Designing an antibody Fv against an FeS cluster biogenesis protein

The target is the FeS cluster biogenesis domain-containing protein from Dehalococcoidia bacterium DG_22.

Target sequence: MVTVTDRATQELRNMLAEASPEEGQTLRLVARAEGGFAVGLDQVRGDDKVVEAGGERVLVIASGLAETLEGAVIDVQETETGPKLTIS

Starting Fv, numbered sequentially along each chain: VH: QVQLQQSGAEVKKPGESLKISCEASGYTFTDYWIGWVRQMPGKGLEWMGIIYPKDSDTRYSPPFQGQVTITADRSITTAYLEWSSLKASDTAMYYCARSRDEGYPDGFSPWGQGTLVTVSS VL: DIQMTQSPDSLAVSLGERATINCESSQTLTFPGMDDNYLAWYQQKPGQPPKLLISWADTRASGVPDRFSGSGSGTSFTLTISSLQAEDVAVYYCQQYFRLPLTFGQGTRLEIK

Modelled complex:
Amino acid sequence: MVTVTDRATQELRNMLAEASPEEGQTLRLVARAEGGFAVGLDQVRGDDKVVEAGGERVLVIASGLAETLEGAVIDVQETETGPKLTIS
Amino acid sequence: QVQLQQSGAEVKKPGESLKISCEASGYTFTDYWIGWVRQMPGKGLEWMGIIYPKDSDTRYSPPFQGQVTITADRSITTAYLEWSSLKASDTAMYYCARSRDEGYPDGFSPWGQGTLVTVSS
Amino acid sequence: DIQMTQSPDSLAVSLGERATINCESSQTLTFPGMDDNYLAWYQQKPGQPPKLLISWADTRASGVPDRFSGSGSGTSFTLTISSLQAEDVAVYYCQQYFRLPLTFGQGTRLEIK
Repeated sequence: MVTVTDRATQELRNMLAEASPEEGQTLRLVARAEGGFAVGLDQVRGDDKVVEAGGERVLVIASGLAETLEGAVIDVQETETGPKLTIS
Repeated sequence: QVQLQQSGAEVKKPGESLKISCEASGYTFTDYWIGWVRQMPGKGLEWMGIIYPKDSDTRYSPPFQGQVTITADRSITTAYLEWSSLKASDTAMYYCARSRDEGYPDGFSPWGQGTLVTVSS
Repeated sequence: DIQMTQSPDSLAVSLGERATINCESSQTLTFPGMDDNYLAWYQQKPGQPPKLLISWADTRASGVPDRFSGSGSGTSFTLTISSLQAEDVAVYYCQQYFRLPLTFGQGTRLEIK
């Protein structure tokens, strides 16, 4: 199971609000082909792992990616340029 | 290796229907978006739309909504672009291309070799 | 919709010199709270399909020579070829993938001076 910390859920919620999502959109975790991760706006698909905080969707992860992330933790680190999502 | 193989060039008359194909190989077809891009003679690239083959989620650029149909057949790992009634202004090169990343409609790599469609009376 | 505007429309650069192509978007391509920029660069040689050069504004695709680099953030992005080679004659396109519909710049034609 991939887990998302309370700090990360709050940051994801803030990022989603600032991105001006269309109705039904949330954030999707993207595994970049060159390595690393990003998030993007997308709609929930039928087999996604849905991460919720306070009854709100904050992140969706394709089922295949969620399996490869078994045991990973999505968190936030403060940096000079602001909070950054991390996966460990 | 990841490859997209498109159907051959077409010469058609206005009013005829056409369905061109993009056969994918070398990867899990249902995990990536396939997009279609038009390039009119001497012009730039225009994104027409994309399809996610796993569930056939299909998104169109506004000028192409209702003008073409994008479909996929998972059993033969093939995406299609279809016109019910061609116009002379449909004369162009048509490319299919795969999303770079799994499950997200991002930049495109690889691209098919292109299908030239010529519509003239 | 996010409009993508490239400049210049064409340029000629001597072999071995630096070529610079700019791309401007009508909206930010930097995801709020992230450093990533949702922009790709493509090269298209005559009679060939486009080829991905750069993704995420600054990340070279596999097999792309080191002389190609991308930079920028927000609404302003640059493709740089540090030492132009004869095989770099092509049309170059930027493309955003921050929001649907996906959109391309109009293209920049690069020639040898």

Every structure and effect on binding described here is a computed estimate, and none has been measured.

The first mutant combines Y to H at position 104 of VH with D to R at position 36 and Y to N at position 38 of VL. VH Y104 lies against target V30 and G40, VL D36 forms a salt bridge with target R32, and VL Y38 rests on target V39 and hydrogen-bonds to its backbone. What is the expected affinity change?

Result: A predicted decrease, so the starting design remains the current lead. VH H104 keeps the old contacts, but VL R36 puts a positive charge beside target R32, and VL N38 hardly reaches target V39. Repulsion and the lost hydrogen bond are both plausible causes.

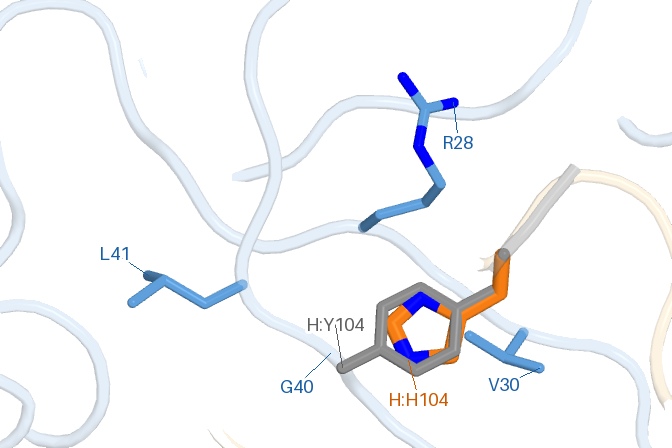
Y to H at position 104 of VH near target V30 and G40, with the old side chain gray, the new one orange and the target blue. Only one of the repeated predictions is pictured each time, with dashes for its possible hydrogen bonds; only those that persist from model to model count as bonds in the text.

Next come three VL replacements: F to I at position 31, D to Q at position 35 and W to E at position 56. VL F31 spreads across target M15, A19, L27 and V39 to L41, VL D35 pairs with target K84, and VL W56 covers target R32 and A38. What consequence would you predict for target engagement?

Result: Probably weaker engagement, and the lead stands. VL I31 reaches only target M15 and A19, VL Q35 loses the salt bridge, and VL E56 touches target R32 without forming one. The bridge from VH K54 to target D47 also goes. The losses are too scattered to blame on one replacement.

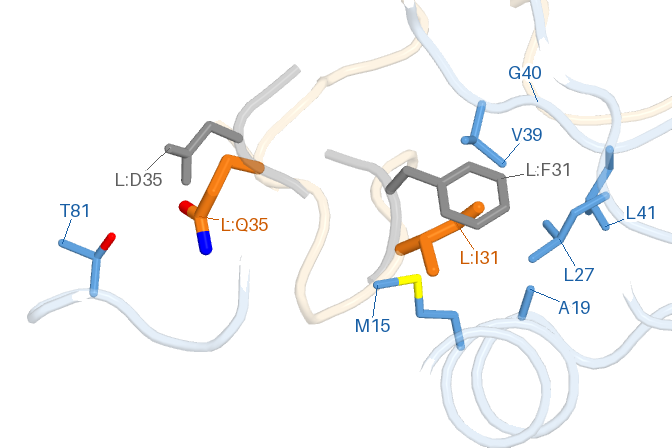
F to I at position 31 and D to Q at position 35 of VL, near target M15, A19, L27, V39 and T81.

In VL, take P to M at position 32 and D to N at position 35. The proline sits against target E18 and A19, and the aspartate pairs with target K84. Is this mutant predicted to bind more tightly or more loosely than the current lead?

Result: Neither; it should bind about as well, and it is not kept. VL M32 makes a backbone hydrogen bond to target E18, while VL N35 only grazes target T81 and K84. Either the salt bridge matters little or the new bond offsets its loss.

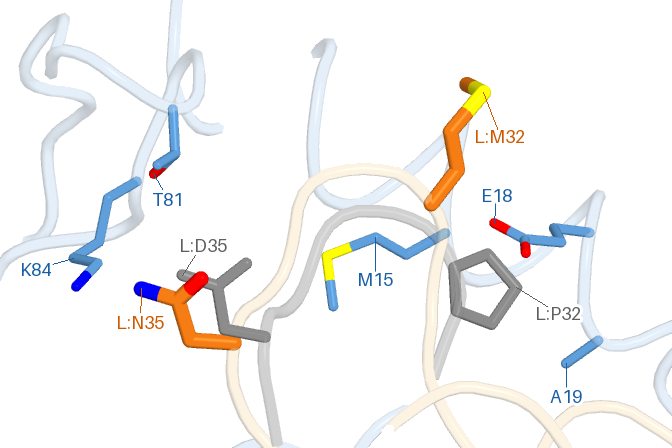
P to M at position 32 and D to N at position 35 of VL, near target E18, A19, T81 and K84.

Now R to Y at position 100 of VH joins F to I at position 31 and F to Y at position 98 of VL. VH R100 forms a salt bridge with target E34, VL F31 covers the hydrophobic patch around target M15 and V39, and VL F98 has no steady contact. Does this reduce predicted affinity?

Result: No, it raises it, and this mutant becomes the current lead. VH Y100 lies against target A33 and E34 and hydrogen-bonds to the latter. VL I31 again covers less surface, and VL Y98 just brushes target A19 and L41. New hydrogen bonds link VH Y104 to the target L41 backbone and the VL S62 backbone to target E34. Combining ring packing with hydrogen bonding may suit the target's A33–E34 stretch, though no replacement is isolated.

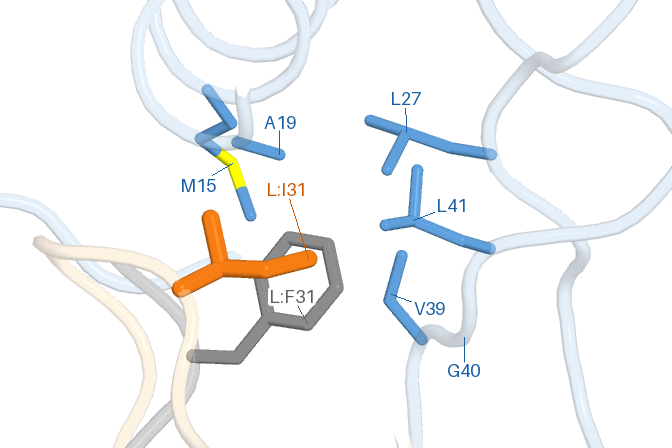
F to I at position 31 of VL, near target M15, A19, L27, V39, G40 and L41.

Consider W to E at position 33 of VH with R to K at position 60 of VL. The old residues make only glancing contact, with target R45 and E34 respectively. Is this mutant likely to gain or lose affinity?

Result: It is likely to lose affinity, and the lead stays. VH E33 gains a salt bridge to target R45, and VL K60 has no lasting contact. The modelled pose shifts, however, and VH Y100 lets go of target A33 and E34. The new charge pair apparently cannot pay for that rearrangement.

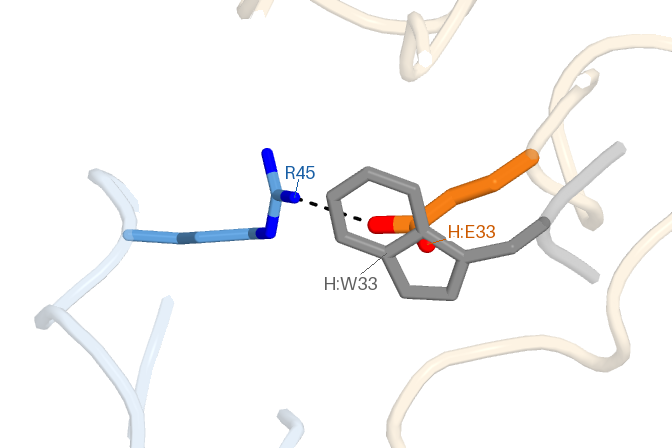
W to E at position 33 of VH, beside target R45.

The next mutant has just G to Y at position 103 of VH, in CDR-H3, where the glycine only skims target R28 and D42. Does it leave predicted binding unchanged?

Result: No, predicted binding goes up, and this is the new lead. VH Y103 settles against target A62, G64 and L65. The gain belongs to this replacement alone, probably because the ring covers a largely nonpolar patch that glycine cannot reach.

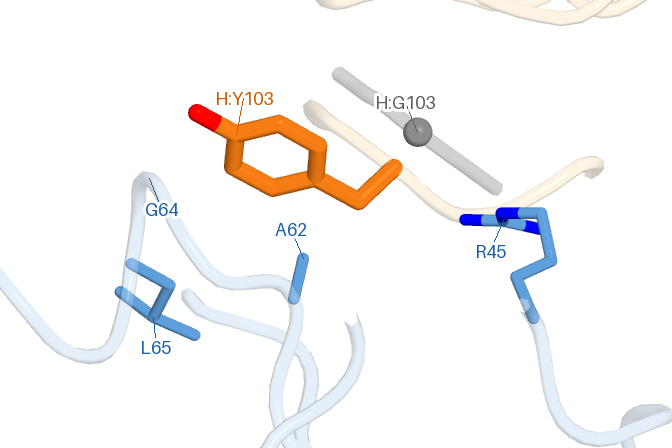
G to Y at position 103 of VH, near target R45, A62, G64 and L65.

In CDR-L1 of VL, P to S at position 32 comes with Y to H at position 38. The proline touches target E18, while the tyrosine lies along target V39 and G40 and hydrogen-bonds to the V39 backbone. What change in affinity is expected?

Result: A predicted increase, and both replacements are carried forward in the new lead. VL S32 hydrogen-bonds to target E18 and, through its backbone, to target K84. VL H38 keeps the bond to target V39. Nearby, VL G33 pairs backbone to backbone with target L85, and VL M34 trades target M15 for F37. The loop seems to fit the target's strands better, perhaps helped by losing the rigid proline, although methionine there brought no gain in an earlier pair.

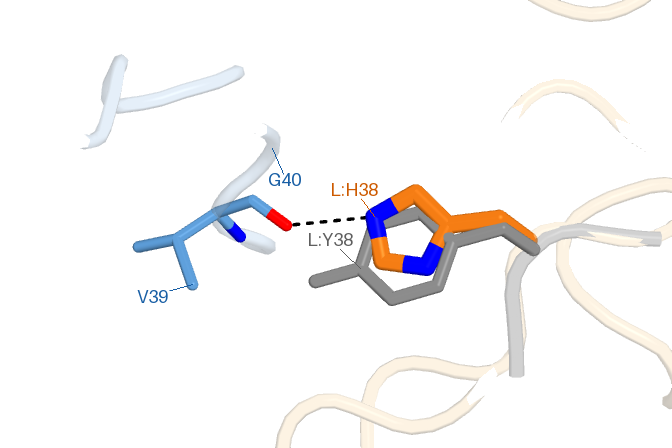
Y to H at position 38 of VL, beside target V39 and G40.

Take Y to W at position 100 of VH with D to N at position 36 of VL. VH Y100 rests on target A33 and E34, bonding to the latter. VL D36 now touches target A38 and bonds to the target V39 backbone. What do you predict for target engagement?

Result: Probably no change, so the lead is retained. Both new residues reproduce the old contacts. Tryptophan, like tyrosine, offers a ring and a hydrogen-bond donor, and the charge at VL position 36 appears unnecessary.

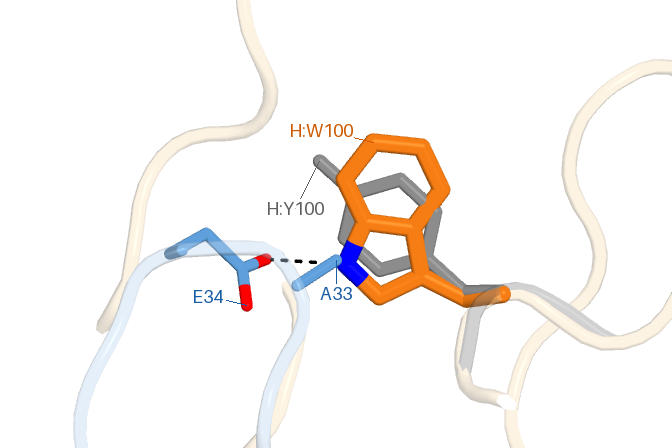
Y to W at position 100 of VH, beside target A33 and E34.

Y to W at position 103 of VH is combined with D to V at position 36 and Y to F at position 98 of VL. VH Y103 covers target A62 and L65. VL D36 and Y98 bond to the backbones of target V39 and A19, and touch target A38 and L41, respectively. Should binding be tighter or looser than in the current lead?

Result: Neither; it is predicted to be similar, and the lead holds. VH W103 covers the same patch plus target G64. VL V36 and F98 lose their hydrogen bonds but keep nonpolar contact, suggesting that those bonds are dispensable or offset by packing.

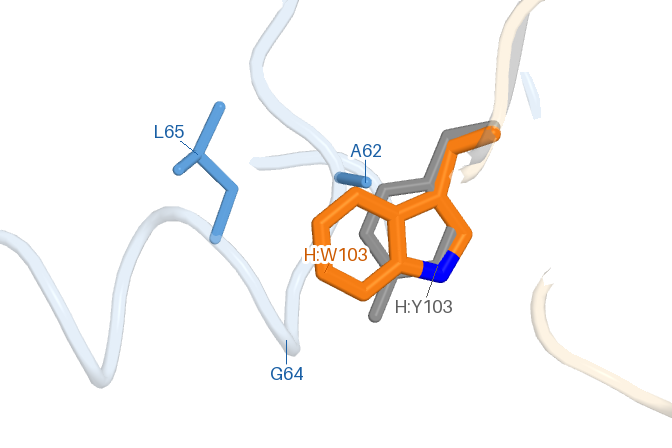
Y to W at position 103 of VH, near target A62, G64 and L65.

VH Y52, in CDR-H2, leans against target R45. Does Y to E at position 52 reduce the expected affinity?

Result: No, the prediction stays about level, as does the lead. VH E52 scarcely reaches target R45 and forms no salt bridge. The tyrosine's contact probably contributes little, and a nearby opposite charge does not guarantee a pair.

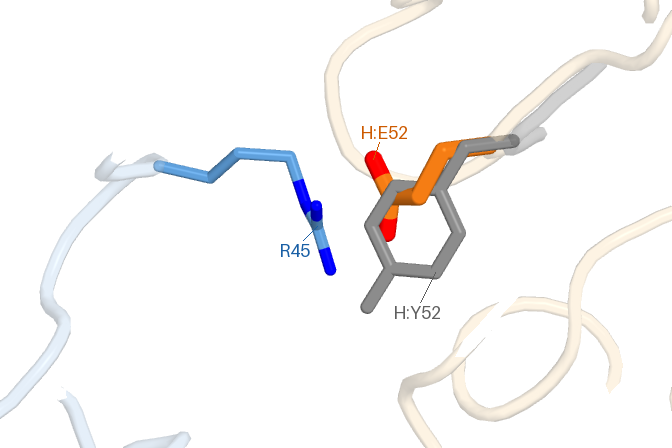
Y to E at position 52 of VH, beside target R45.

In VH, D to A at position 57 accompanies Y to H at position 103. The aspartate grazes target R45, and the tyrosine covers target A62 and L65. Is a gain or a loss of affinity likely?

Result: Likely neither, and the mutant is set aside. VH A57 has no steady contact. VH H103 loses target L65 but keeps A62 and makes a backbone hydrogen bond to target R45, so a smaller ring seems adequate.

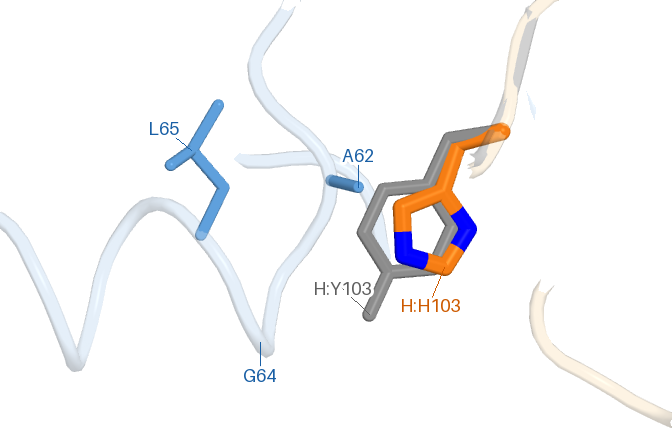
Y to H at position 103 of VH, near target A62, G64 and L65.

Another mutant carries D to Y at position 101 of VH, with T to A at position 59 and Y to D at position 98 of VL. VH D101 touches target V30 and R32 and bonds to the target A33 backbone. VL T59 bonds to target R32 and touches E34, while VL Y98 bonds to the target A19 backbone and touches L41. Is predicted binding unchanged?

Result: No, it falls sharply, and the lead stays. VH Y101 bonds to target E34 instead of A33, while VH Y100 and VL S62 lose their hold on E34. VL A59 cannot bond to target R32, and VL D98 leaves a charge at the fringe of hydrophobic target L41. Disruption around target R32 to E34 is a likely contributor, but the three effects cannot be separated.

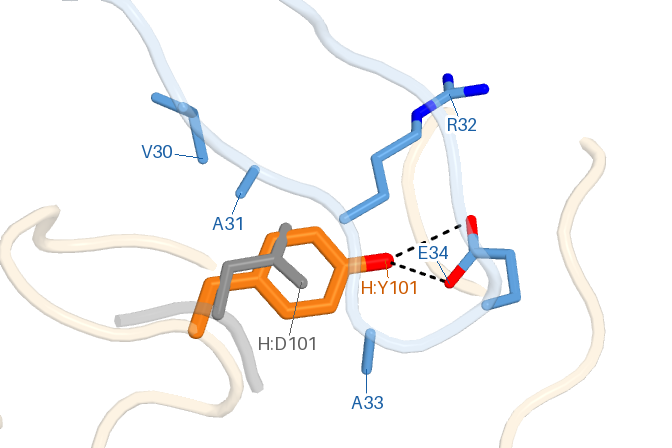
D to Y at position 101 of VH, along target V30 to E34.

Y to H at position 103 of VH now appears alone, replacing the ring that covers target A62 and L65. What is the expected affinity change?

Result: None to speak of is predicted, so the lead keeps its tyrosine. VH H103 touches only target A62, which suggests that reaching L65 is optional.

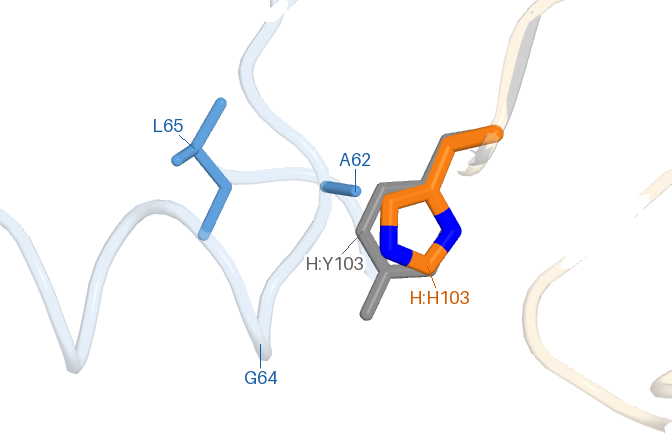
Y to H at position 103 of VH, with target A62, G64 and L65.

D to T at position 55 of VH is paired with R to Y at position 99 of VL. VH D55 brushes target R45. VL R99 bonds to the backbones of target A19 and S20 and forms a salt bridge with target E22. How is target engagement predicted to respond?

Result: It probably does not change, and neither replacement is kept. VH T55 has no lasting contact. VL Y99 retains the bond to target S20 and lies against target E22 and L41, so packing may compensate for the lost salt bridge.

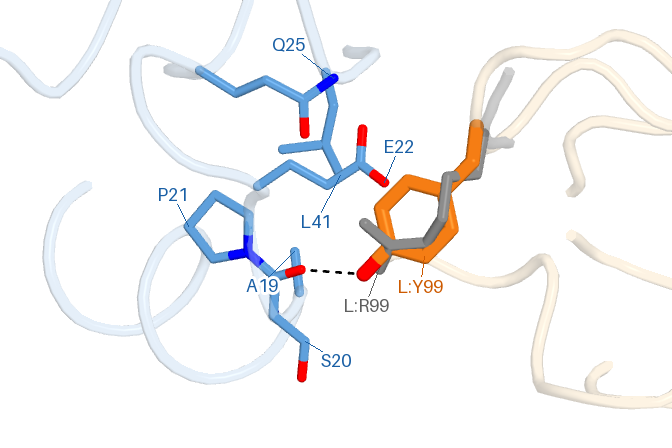
R to Y at position 99 of VL, near target A19, S20, E22 and L41.

In VH, take Y to L at position 103 and Y to L at position 104. The first ring covers target A62 and L65, the second target V30 and G40. Is the mutant expected to bind more tightly or more loosely than the current lead?

Result: More loosely, by prediction, so the lead stands. VH L103 makes only faint contacts, while VH L104 touches target V30 and G40 plus the charged R28 and D42. VH K54 also loses its salt bridge to target D47. Flat rings may fit these surfaces better than branched side chains, though either position could be responsible.

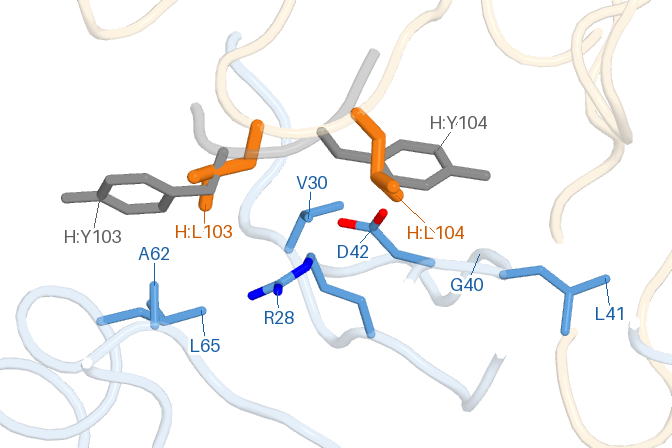
Y to L at positions 103 and 104 of VH, near target R28, V30, G40, D42, A62 and L65.

With VH Y104 resting on target V30 and G40, does Y to F at position 104 reduce predicted affinity?

Result: No, it leaves it about as it is, and the lead is unchanged. VH F104 makes the same contacts, implying that the hydroxyl adds little.

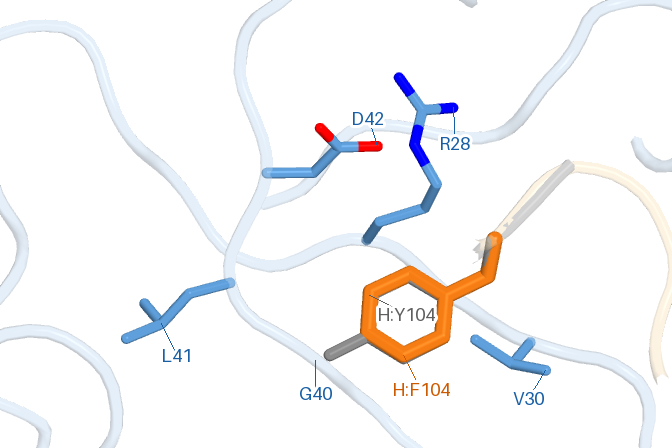
Y to F at position 104 of VH, near target R28, V30, G40 and D42.

Y to A at position 52 of VH comes with D to A at position 36 of VL. The tyrosine leans on target R45, and the aspartate touches target A38 and bonds to the target V39 backbone. Is affinity likely to rise or fall?

Result: Likely neither, and the lead remains. Both alanines make only marginal contact, while VL H38 gains contact with target G40. As earlier mutants suggest, neither old side chain appears essential in this lead.

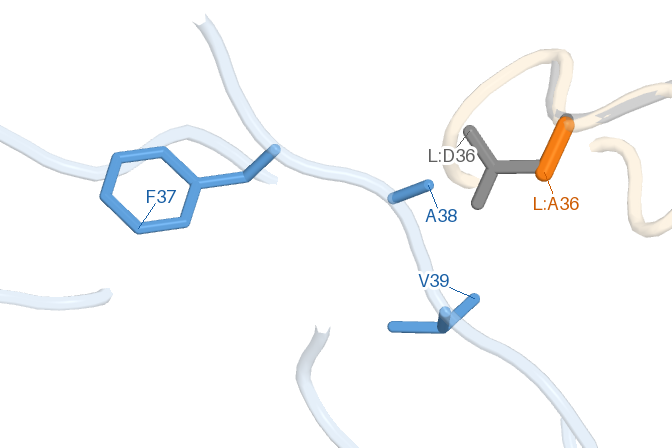
D to A at position 36 of VL, near target F37, A38 and V39.

The best design is the current lead, predicted to bind far better than the start, with a confidently modelled interface. In VH it carries R to Y at position 100 and G to Y at position 103. In VL it carries F to I at position 31, P to S at position 32, Y to H at position 38 and F to Y at position 98.

Final sequence: VH: QVQLQQSGAEVKKPGESLKISCEASGYTFTDYWIGWVRQMPGKGLEWMGIIYPKDSDTRYSPPFQGQVTITADRSITTAYLEWSSLKASDTAMYYCARSYDEYYPDGFSPWGQGTLVTVSS VL: DIQMTQSPDSLAVSLGERATINCESSQTLTISGMDDNHLAWYQQKPGQPPKLLISWADTRASGVPDRFSGSGSGTSFTLTISSLQAEDVAVYYCQQYYRLPLTFGQGTRLEIK

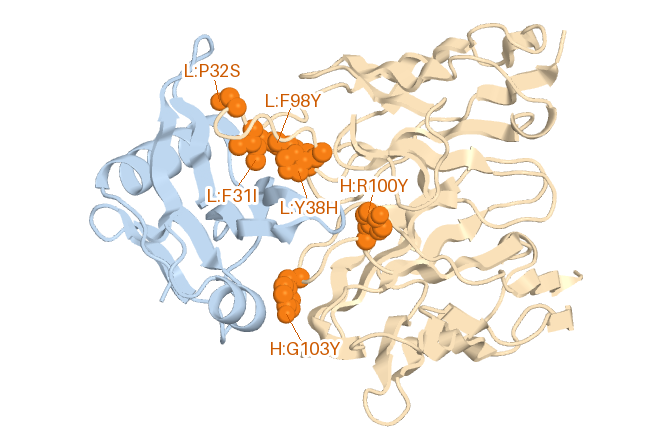
The final complex, with the target pale blue, the binder pale orange and side chains that differ from the start as orange spheres.

What does this target want from a binder? The predictions favor aromatic side chains in CDR-H3. The clearest case is VH position 103, against target A62, where tyrosine improves on glycine and tryptophan or histidine does about as well. VH position 100 suits a ring that can hydrogen-bond to target E34, and VH position 104 takes tyrosine or phenylalanine over target V30 and G40.

In VL, they favor serine at position 32 together with histidine at position 38, in a loop that bonds to target E18, V39, K84 and L85 while VL M34 lies among target F37, V39, L85 and I87. Rings at VL positions 56 and 98 and the hydrogen bonds from VH D101 and VL T59 look worth preserving, though they are removed only in combination with other replacements. VH positions 52, 55 and 57 and VL positions 36 and 99 appear more forgiving.

The predictions argue against disturbing the contacts around target R32 to E34, placing a positive charge beside target R32, or swapping the rings at VH positions 103 and 104 together for leucine. Acidic replacements near target R45 bring no predicted gain, even when a salt bridge forms.